# Fitting an antibody to an acidic face of glutaredoxin

A protein surface rich in carboxylates poses an awkward problem. Burying those charges strips away their water, so a binder has to offer something in return while also fitting the greasy side chains and exposed backbone between them. The target here, an archaeal glutaredoxin, presented that mixture to an antibody Fv. All structures and changes in binding described here were predicted, not measured.

Target sequence: MTKKIKIYTLPWCPHCNSLKEYLKKNKHEFENINVEEDDEAAEDIIERTGQDGFPIIVIDDEVIIGFDANKIEELLNKDK

Starting antibody: VH: EVQLQESGTELVKPGASVKISCKASGYTFTNVVYHWVKQRPEQGLEWIGYIDLGDGDTKYNEKFKVKATLTADQSSSTAYMQLNSLTSEDSAVYFCKRSRTPFSRMDYWGQGTTLTVSS VL: DIELTQSPSSLSASLGGKVTITCKASQDVSRFFGWYQHKPGKGPRLLIHYAKFLGPGIPSRFRGSGSGRDYSFSISNLEGGDIATYYCLQVRGSQTFGGGTKLEIK

Computed backbone of the complex, before any changes:
Amino acid sequence: MTKKIKIYTLPWCPHCNSLKEYLKKNKHEFENINVEEDDEAAEDIIERTGQDGFPIIVIDDEVIIGFDANKIEELLNKDK
Amino acid sequence: EVQLQESGTELVKPGASVKISCKASGYTFTNVVYHWVKQRPEQGLEWIGYIDLGDGDTKYNEKFKVKATLTADQSSSTAYMQLNSLTSEDSAVYFCKRSRTPFSRMDYWGQGTTLTVSS
Amino acid sequence: DIELTQSPSSLSASLGGKVTITCKASQDVSRFFGWYQHKPGKGPRLLIHYAKFLGPGIPSRFRGSGSGRDYSFSISNLEGGDIATYYCLQVRGSQTFGGGTKLEIK
Repeated sequence: MTKKIKIYTLPWCPHCNSLKEYLKKNKHEFENINVEEDDEAAEDIIERTGQDGFPIIVIDDEVIIGFDANKIEELLNKDK
Repeated sequence: EVQLQESGTELVKPGASVKISCKASGYTFTNVVYHWVKQRPEQGLEWIGYIDLGDGDTKYNEKFKVKATLTADQSSSTAYMQLNSLTSEDSAVYFCKRSRTPFSRMDYWGQGTTLTVSS
Repeated sequence: DIELTQSPSSLSASLGGKVTITCKASQDVSRFFGWYQHKPGKGPRLLIHYAKFLGPGIPSRFRGSGSGRDYSFSISNLEGGDIATYYCLQVRGSQTFGGGTKLEIK
């Protein structure tokens, strides 16, 4: 069963770029939302999380604030 | 609730160095970012830089890149700023602030550390 | 560097009144923008983040708006506890504070 990964990012944020590189290197597919290009998505995720710092990672319905590789792998391996 | 406790008031001589601390209490840390801000009465607030405790990453305002060195001790949840080659221009109140990511306004502020550099 | 021009530098207003403070950025900051209250002897307090969202525990009589380079902040139903200096802050890439606005209430 493949978990869906959605990331909310900024193109000028180093941690966002590191997150993208990490996901690609580990062959995890993901949807990227550029929050500067999608005001509605930006406002929705800020309202949902109470946080205005990026990246924000959503794996199925679980949320991670900031780039945390250990937490990402923990959530991706939860049902194994 | 998070509280940031900064080191107390410092009185130092020109040319010296000083190390200011900022310790968080109220919970344990993972992947947090400390910023430092300088306040002088007629010059408002200036951002100095940040240190990310998760990976040790630092970024400095170019104005402060030589003046300030940011370090941290993750085990004690303490961030440090060392200021070198002090002059009267370094006399200010220095705030630490903490956030979960480098570019977040959802942050907590210390009470400030007053540094006086007297000739 | 991104410069912020905050206006006015000082204000005097009456209890129960309303004040408006503006801040103009030298370039587009994409609503990575906030407003802070600062009282002597205390750390700054977050009022508004992402241009329009209230900080934790901040009453709705504080309001922020704006996008691009132009941002606005208002306080309605002024109380004596609102005597403070107010700062805008942009965080798109680097961080820059506005020059501040000192609020007096008579």

Numbering is sequential along each chain. Antibody residues carry HC (heavy chain) or LC (light chain), and unlabelled residues belong to the target. Each mutant was built on the running best and compared with it.

## The helix and the neighbouring backbone

LC F53→A trimmed a ring that lay against E43 and I46 on a target helix. The modelled interaction got much weaker. Alanine made no lasting contact, suggesting that this position needed enough bulk to reach the helix.

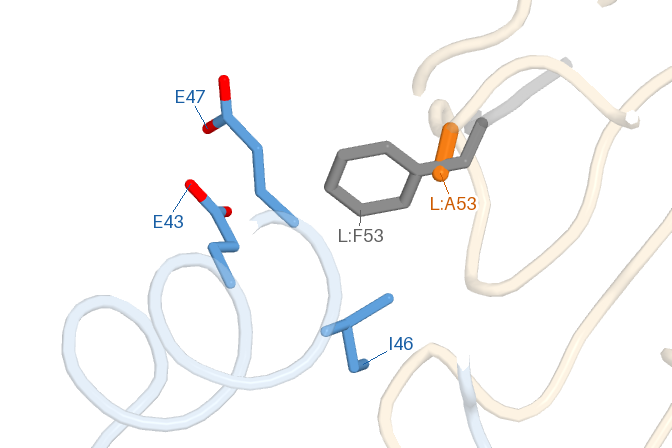
LC F53→A near E43, I46 and E47, with the old side chain gray, the new one orange and target residues blue. Each close-up shows one of several predicted models, with close polar atoms joined by dashes; the text goes by what most predictions agree on, which may be fewer bonds.

HC T101→Q/F103→Y/M106→I changed residues that touched, respectively, G53, the W12–C13 pair and Q51. The mutant was predicted to be beneficial and became the running best. HC Q101 hydrogen-bonded to H15, both it and HC Y103 bonded to the F54 backbone, and the tyrosine also reached L10 and G53. HC I106 had no stable contact. Satisfying exposed backbone may have helped, though no substitution could be credited alone.

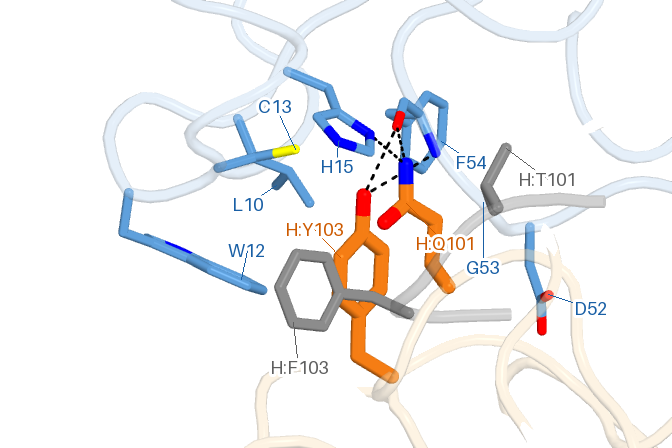
HC F103→Y/T101→Q beside L10, W12, C13, H15, G53 and F54.

HC Q101→W/S104→N with LC F53→W replaced that glutamine, a serine resting on D52 and the ring covering E43, I46 and E47. This combination underperformed in silico. LC W53 kept the helix contacts, but HC W101 lay against C13 and P14 without the H15 bond, and HC N104 only grazed D52. HC Y103 lost its F54 bond, perhaps because the larger neighbours crowded it.

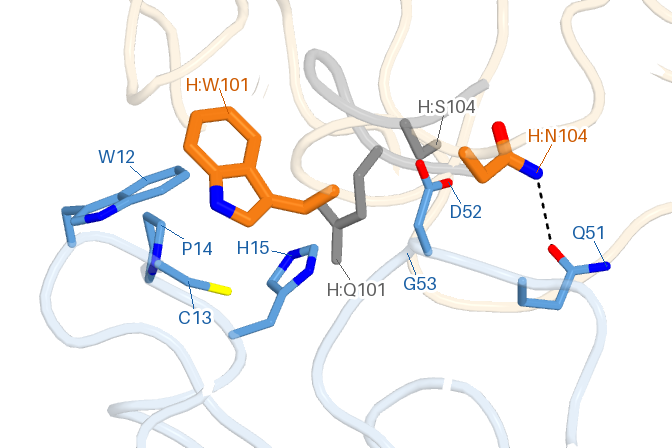
HC Q101→W/S104→N near W12 to H15 and Q51 to G53.

HC S104→E with LC S30→K/Y50→F altered the serine on D52, a hydrogen-bond partner of E36, and a tyrosine touching I46 and D52. Predicted affinity fell sharply. LC K30 formed a salt bridge with E37, but LC F50 left D52, HC E104 lay on G53, and LC R31 lost D39. Placing a carboxylate near D52 was one plausible cost.

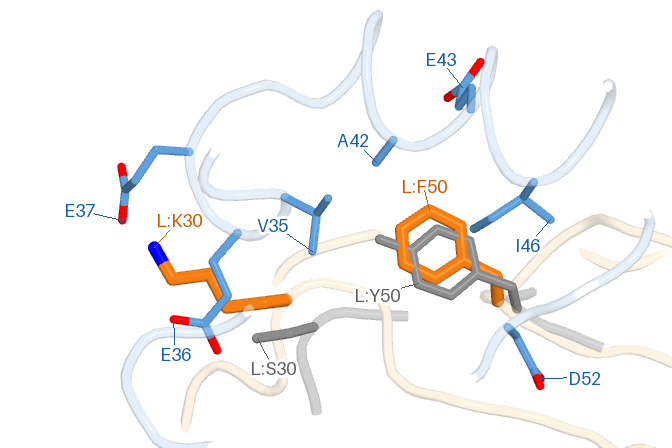
LC Y50→F/S30→K with E36, E37, A42, I46 and D52.

## Around W12, E36 and D52

LC R92→I removed an arginine that lay on W12 and formed a salt bridge with E36. It ranked far worse in the predictions. Isoleucine held on to neither, probably because it lacked both the reach and the charge.

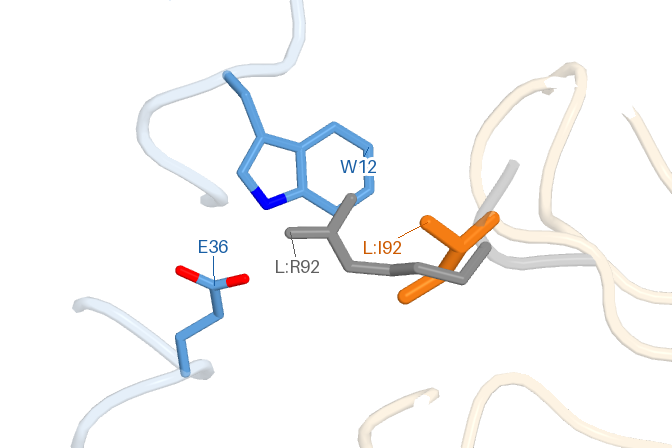
LC R92→I beside W12 and E36.

LC F32→Y added a hydroxyl to a ring nestled against L10, W12 and F54. This was predicted to be strongly deleterious. Tyrosine kept L10 and W12 but lost F54, and contacts around D52 shifted. The hydrophobic patch may have had little room for an extra polar group.

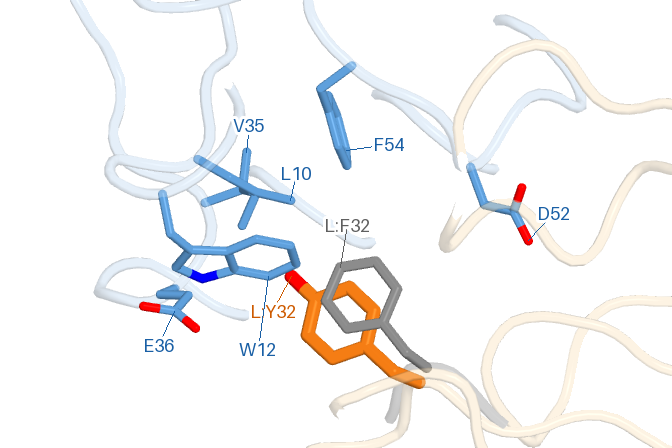
LC F32→Y among L10, W12, E36, D52 and F54.

HC Q101→N/R105→S with LC F53→Y changed the glutamine bonded to H15 and F54, an arginine bonded to D52 and the G50 backbone, and the ring on the helix. The predicted effect was neutral, and the running best stayed. HC N101 bonded to the G53 backbone, HC S105 to D52 and LC Y53 to E47, while HC Y103 lost its F54 bond. Gains and losses may have cancelled.

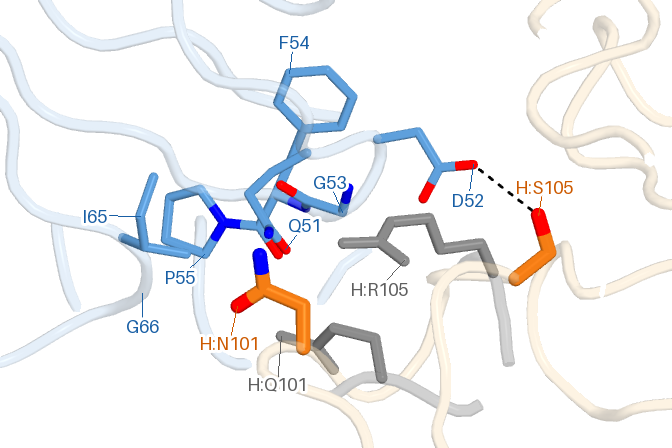
HC Q101→N/R105→S near Q51 to P55, I65 and G66.

LC S30→Y put a large ring in place of the serine hydrogen-bonded to E36. The mutant was expected to reduce affinity greatly. Tyrosine touched E36 without bonding to it, suggesting that a hydroxyl was useful here only when held close to the backbone.

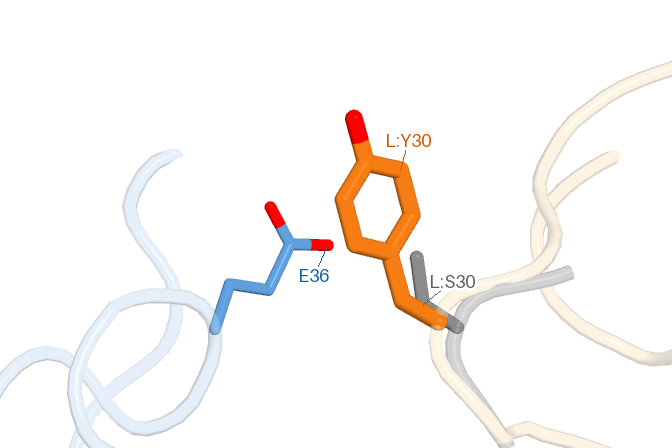
LC S30→Y next to E36.

HC S104→G with LC H49→V/Y50→T shrank residues that all touched D52, including a framework histidine hydrogen-bonded to it. It ranked far worse in silico, and the complex could not be modelled reliably. Dismantling the surroundings of D52 was a possible cause, but there were no trustworthy contacts to check.

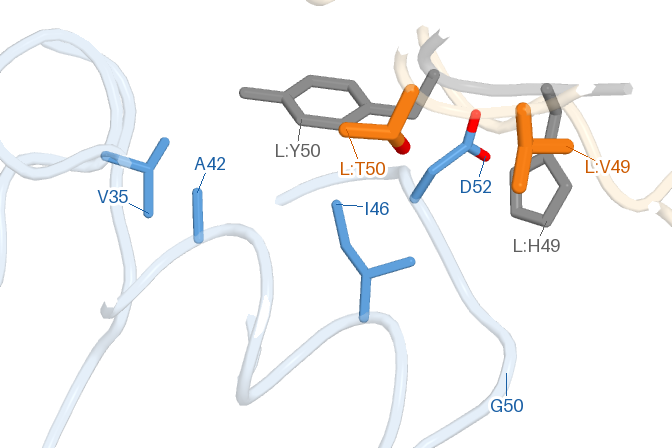
LC Y50→T/H49→V near A42, I46, G50 and D52.

LC R92→Y offered an aromatic ring in place of the arginine spanning W12 and E36. The modelled interaction got weaker. Tyrosine retained W12 but lost the salt bridge. Together with the isoleucine result, this suggested that packing and charge each contributed.

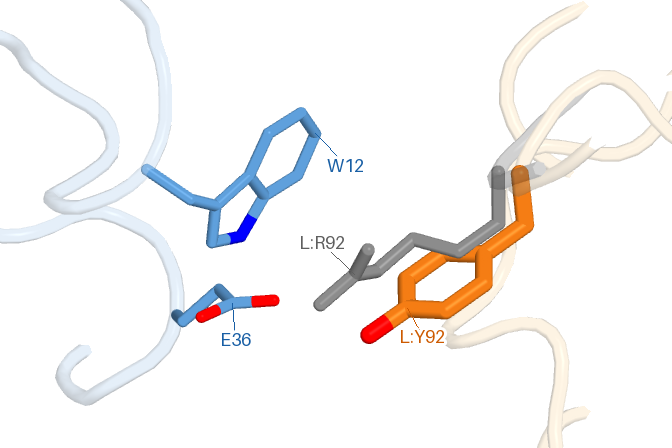
LC R92→Y with W12 and E36.

## CDR-L1 and the heavy-chain loops

HC R100→F with LC R31→I replaced one arginine that touched I65 and bonded to Q51, and another that formed salt bridges with D39 and E43. The pair was predicted to be highly deleterious. HC F100 kept I65 and reached G53 but lost Q51, while LC I31 merely brushed E36. The missing salt bridges were a likely cost, although both changes removed positive charge.

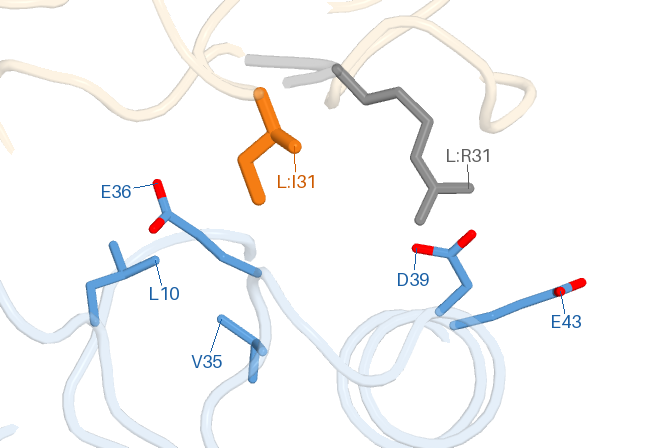
LC R31→I near V35, E36, D39 and E43.

LC S30→T/F32→L changed the serine bonded to E36 and the ring on L10, W12 and F54. It outperformed the running best in silico and replaced it. Threonine kept the hydrogen bond and added packing against E36, while leaving room for a compact, nonpolar neighbour: leucine, which held L10 and W12. Either could have supplied the gain. Leucine gave up F54 just as tyrosine had, so that loss alone could not explain the tyrosine's result. HC Q101 also exchanged its H15 bond for one to the P55 backbone.

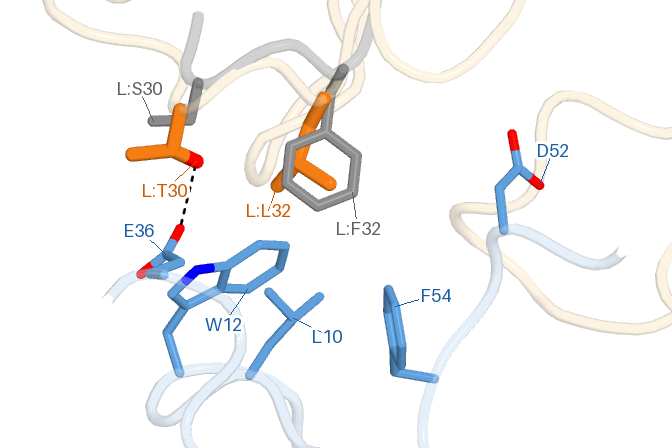
LC F32→L/S30→T beside L10, W12, E36 and F54.

LC R31→E reversed the charge paired with D39 and E43. The computed ranking was far worse, and no dependable binding arrangement emerged. Repulsion between carboxylates was the natural inference.

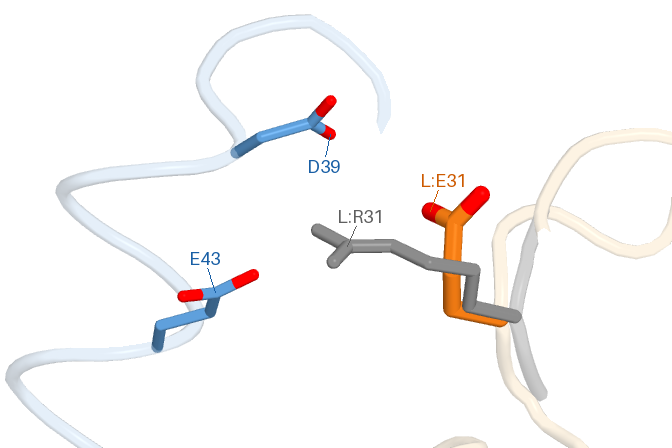
LC R31→E, laid onto the earlier design's pose, with D39 and E43.

HC N31→D/D55→E/Q101→D altered an asparagine grazing D68, an aspartate bonded to H15, and the glutamine lying along G53, F54, P55 and I65. The mutant was expected to reduce affinity. HC D31 found no steady partner, HC E55 touched P14 and H15 without the hydrogen bond, and HC D101 lost P55 and I65. Added negative charge and a shorter reach at HC 101 may both have hurt.

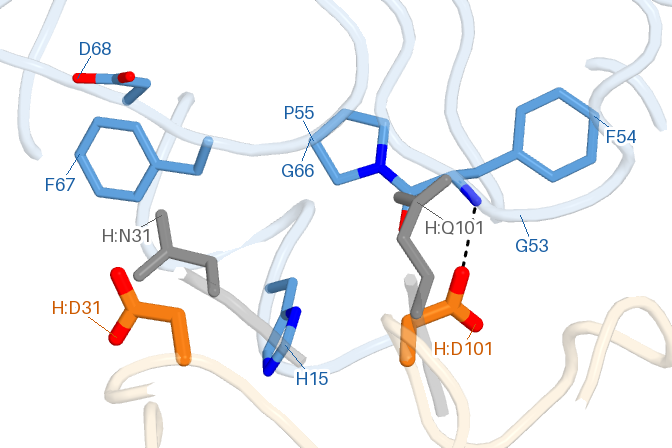
HC Q101→D/N31→D near G53, F54, P55 and D68.

## D52 and the adjoining helix

HC R105→N replaced an arginine that held D52 through packing, a salt bridge and a backbone hydrogen bond. This substitution was expected to enhance affinity and was carried forward. Asparagine kept only the backbone bond, but HC Q101 gained a bond to the G53 backbone, HC I106 reached Q51 and LC Y50 touched D52. A smaller side chain may have let its neighbours settle, consistent with serine's earlier appearance here in a neutral mutant.

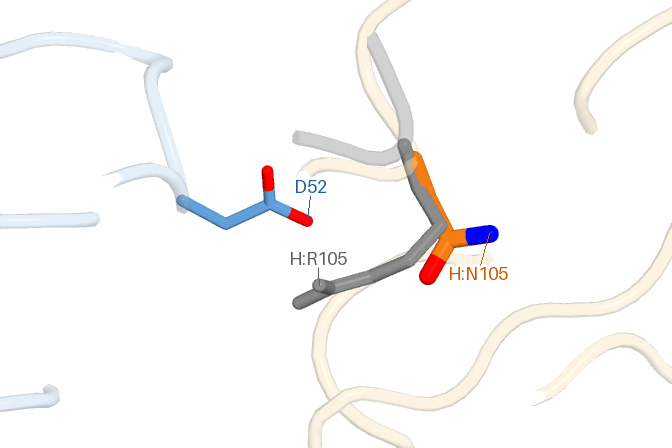
HC R105→N beside D52.

HC S104→N with LC Y50→V/F53→I changed a serine now hydrogen-bonded to D52 and both rings on the helix. The modelled interaction became far weaker. Asparagine still bonded to D52, but LC V50 lost A42 and LC I53 scarcely reached the helix. Reduced coverage probably contributed, echoing LC F53→A.

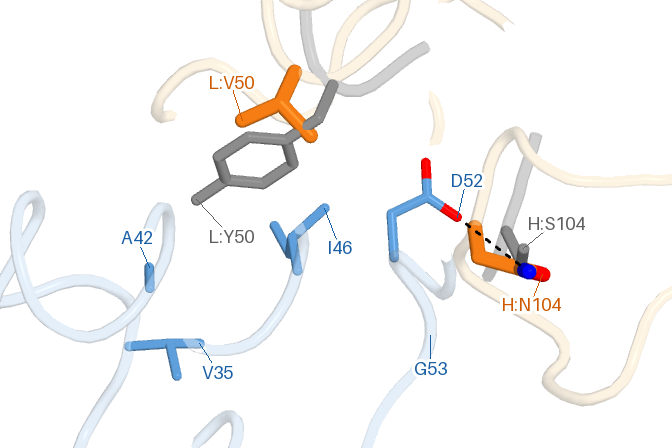
LC Y50→V and HC S104→N with A42, I46, D52 and G53.

HC S104→L changed only the serine bonded to D52. It underperformed badly in silico. Leucine pressed on D52 and G53 with no hydrogen bond, and HC Q101 lost I65 and its G53 bond. A bulky hydrocarbon seemed a poor fit against this carboxylate.

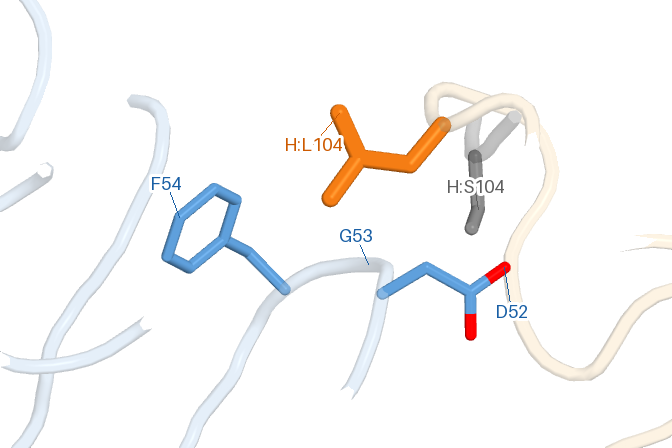
HC S104→L against D52, G53 and F54.

LC R31→F/Y50→N replaced the arginine paired with D39 and E43 and the ring on A42, I46 and D52. Predicted affinity dropped steeply. LC F31 found V35, A42 and F54, and LC N50 bonded to D52, while HC S104 lost its own bond there. The new contacts apparently could not repay the lost salt bridges and ring packing.

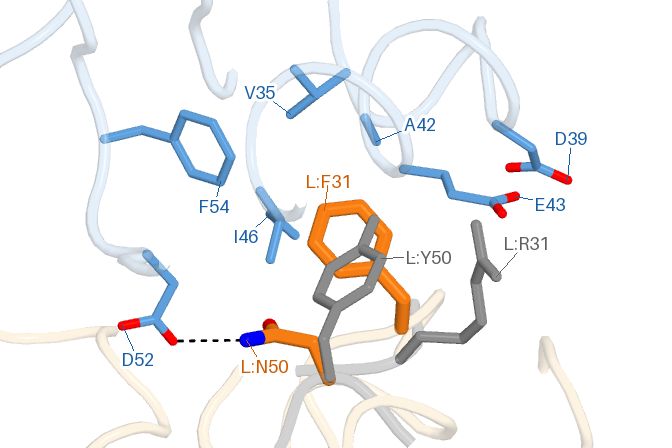
LC R31→F/Y50→N among V35, D39, A42, E43, I46, D52 and F54.

## What this surface asks of a binder

The best design overall combined HC T101→Q/F103→Y/R105→N/M106→I with LC S30→T/F32→L. It ranked far better than the start in silico, with a confidently predicted interface.

Final sequence: VH: EVQLQESGTELVKPGASVKISCKASGYTFTNVVYHWVKQRPEQGLEWIGYIDLGDGDTKYNEKFKVKATLTADQSSSTAYMQLNSLTSEDSAVYFCKRSRQPYSNIDYWGQGTTLTVSS VL: DIELTQSPSSLSASLGGKVTITCKASQDVTRLFGWYQHKPGKGPRLLIHYAKFLGPGIPSRFRGSGSGRDYSFSISNLEGGDIATYYCLQVRGSQTFGGGTKLEIK

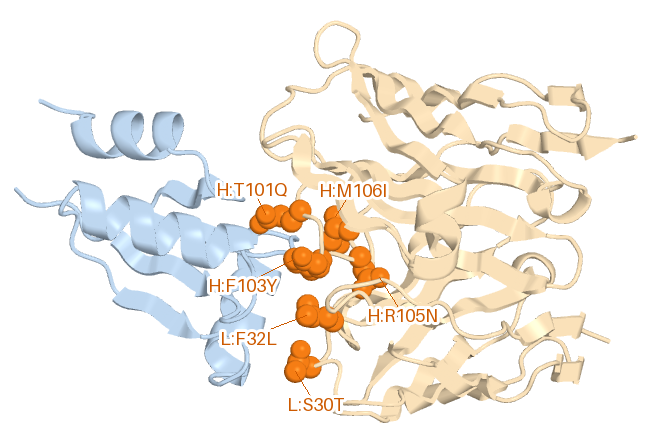
The whole final complex, with the target pale blue, the binder pale orange and side chains that differ from the start as orange spheres.

The predictions favored arginine at LC 31 for D39 and E43, and at LC 92 for E36 and W12. They favored aromatic cover for the helix from LC 50 and LC 53, although LC 50 was never changed alone. A small hydroxyl-bearing residue suited LC 30, and a nonpolar one suited LC 32 against L10 and W12.

Around D52, the models preferred modest polar side chains, with serine at HC 104 and asparagine at HC 105 alongside the retained LC H49. Positive charge was therefore not needed at every position facing an acid. HC Q101 along the G53–P55 backbone and HC Y103 on W12 and C13 completed the interface, though they were introduced together.

The predictions argued against adding acids near the target's carboxylates, trading the LC 31 and LC 92 salt bridges for hydrophobic contact, shrinking the rings on the helix, and placing tyrosine at LC 30 or LC 32 or bulk at HC 104.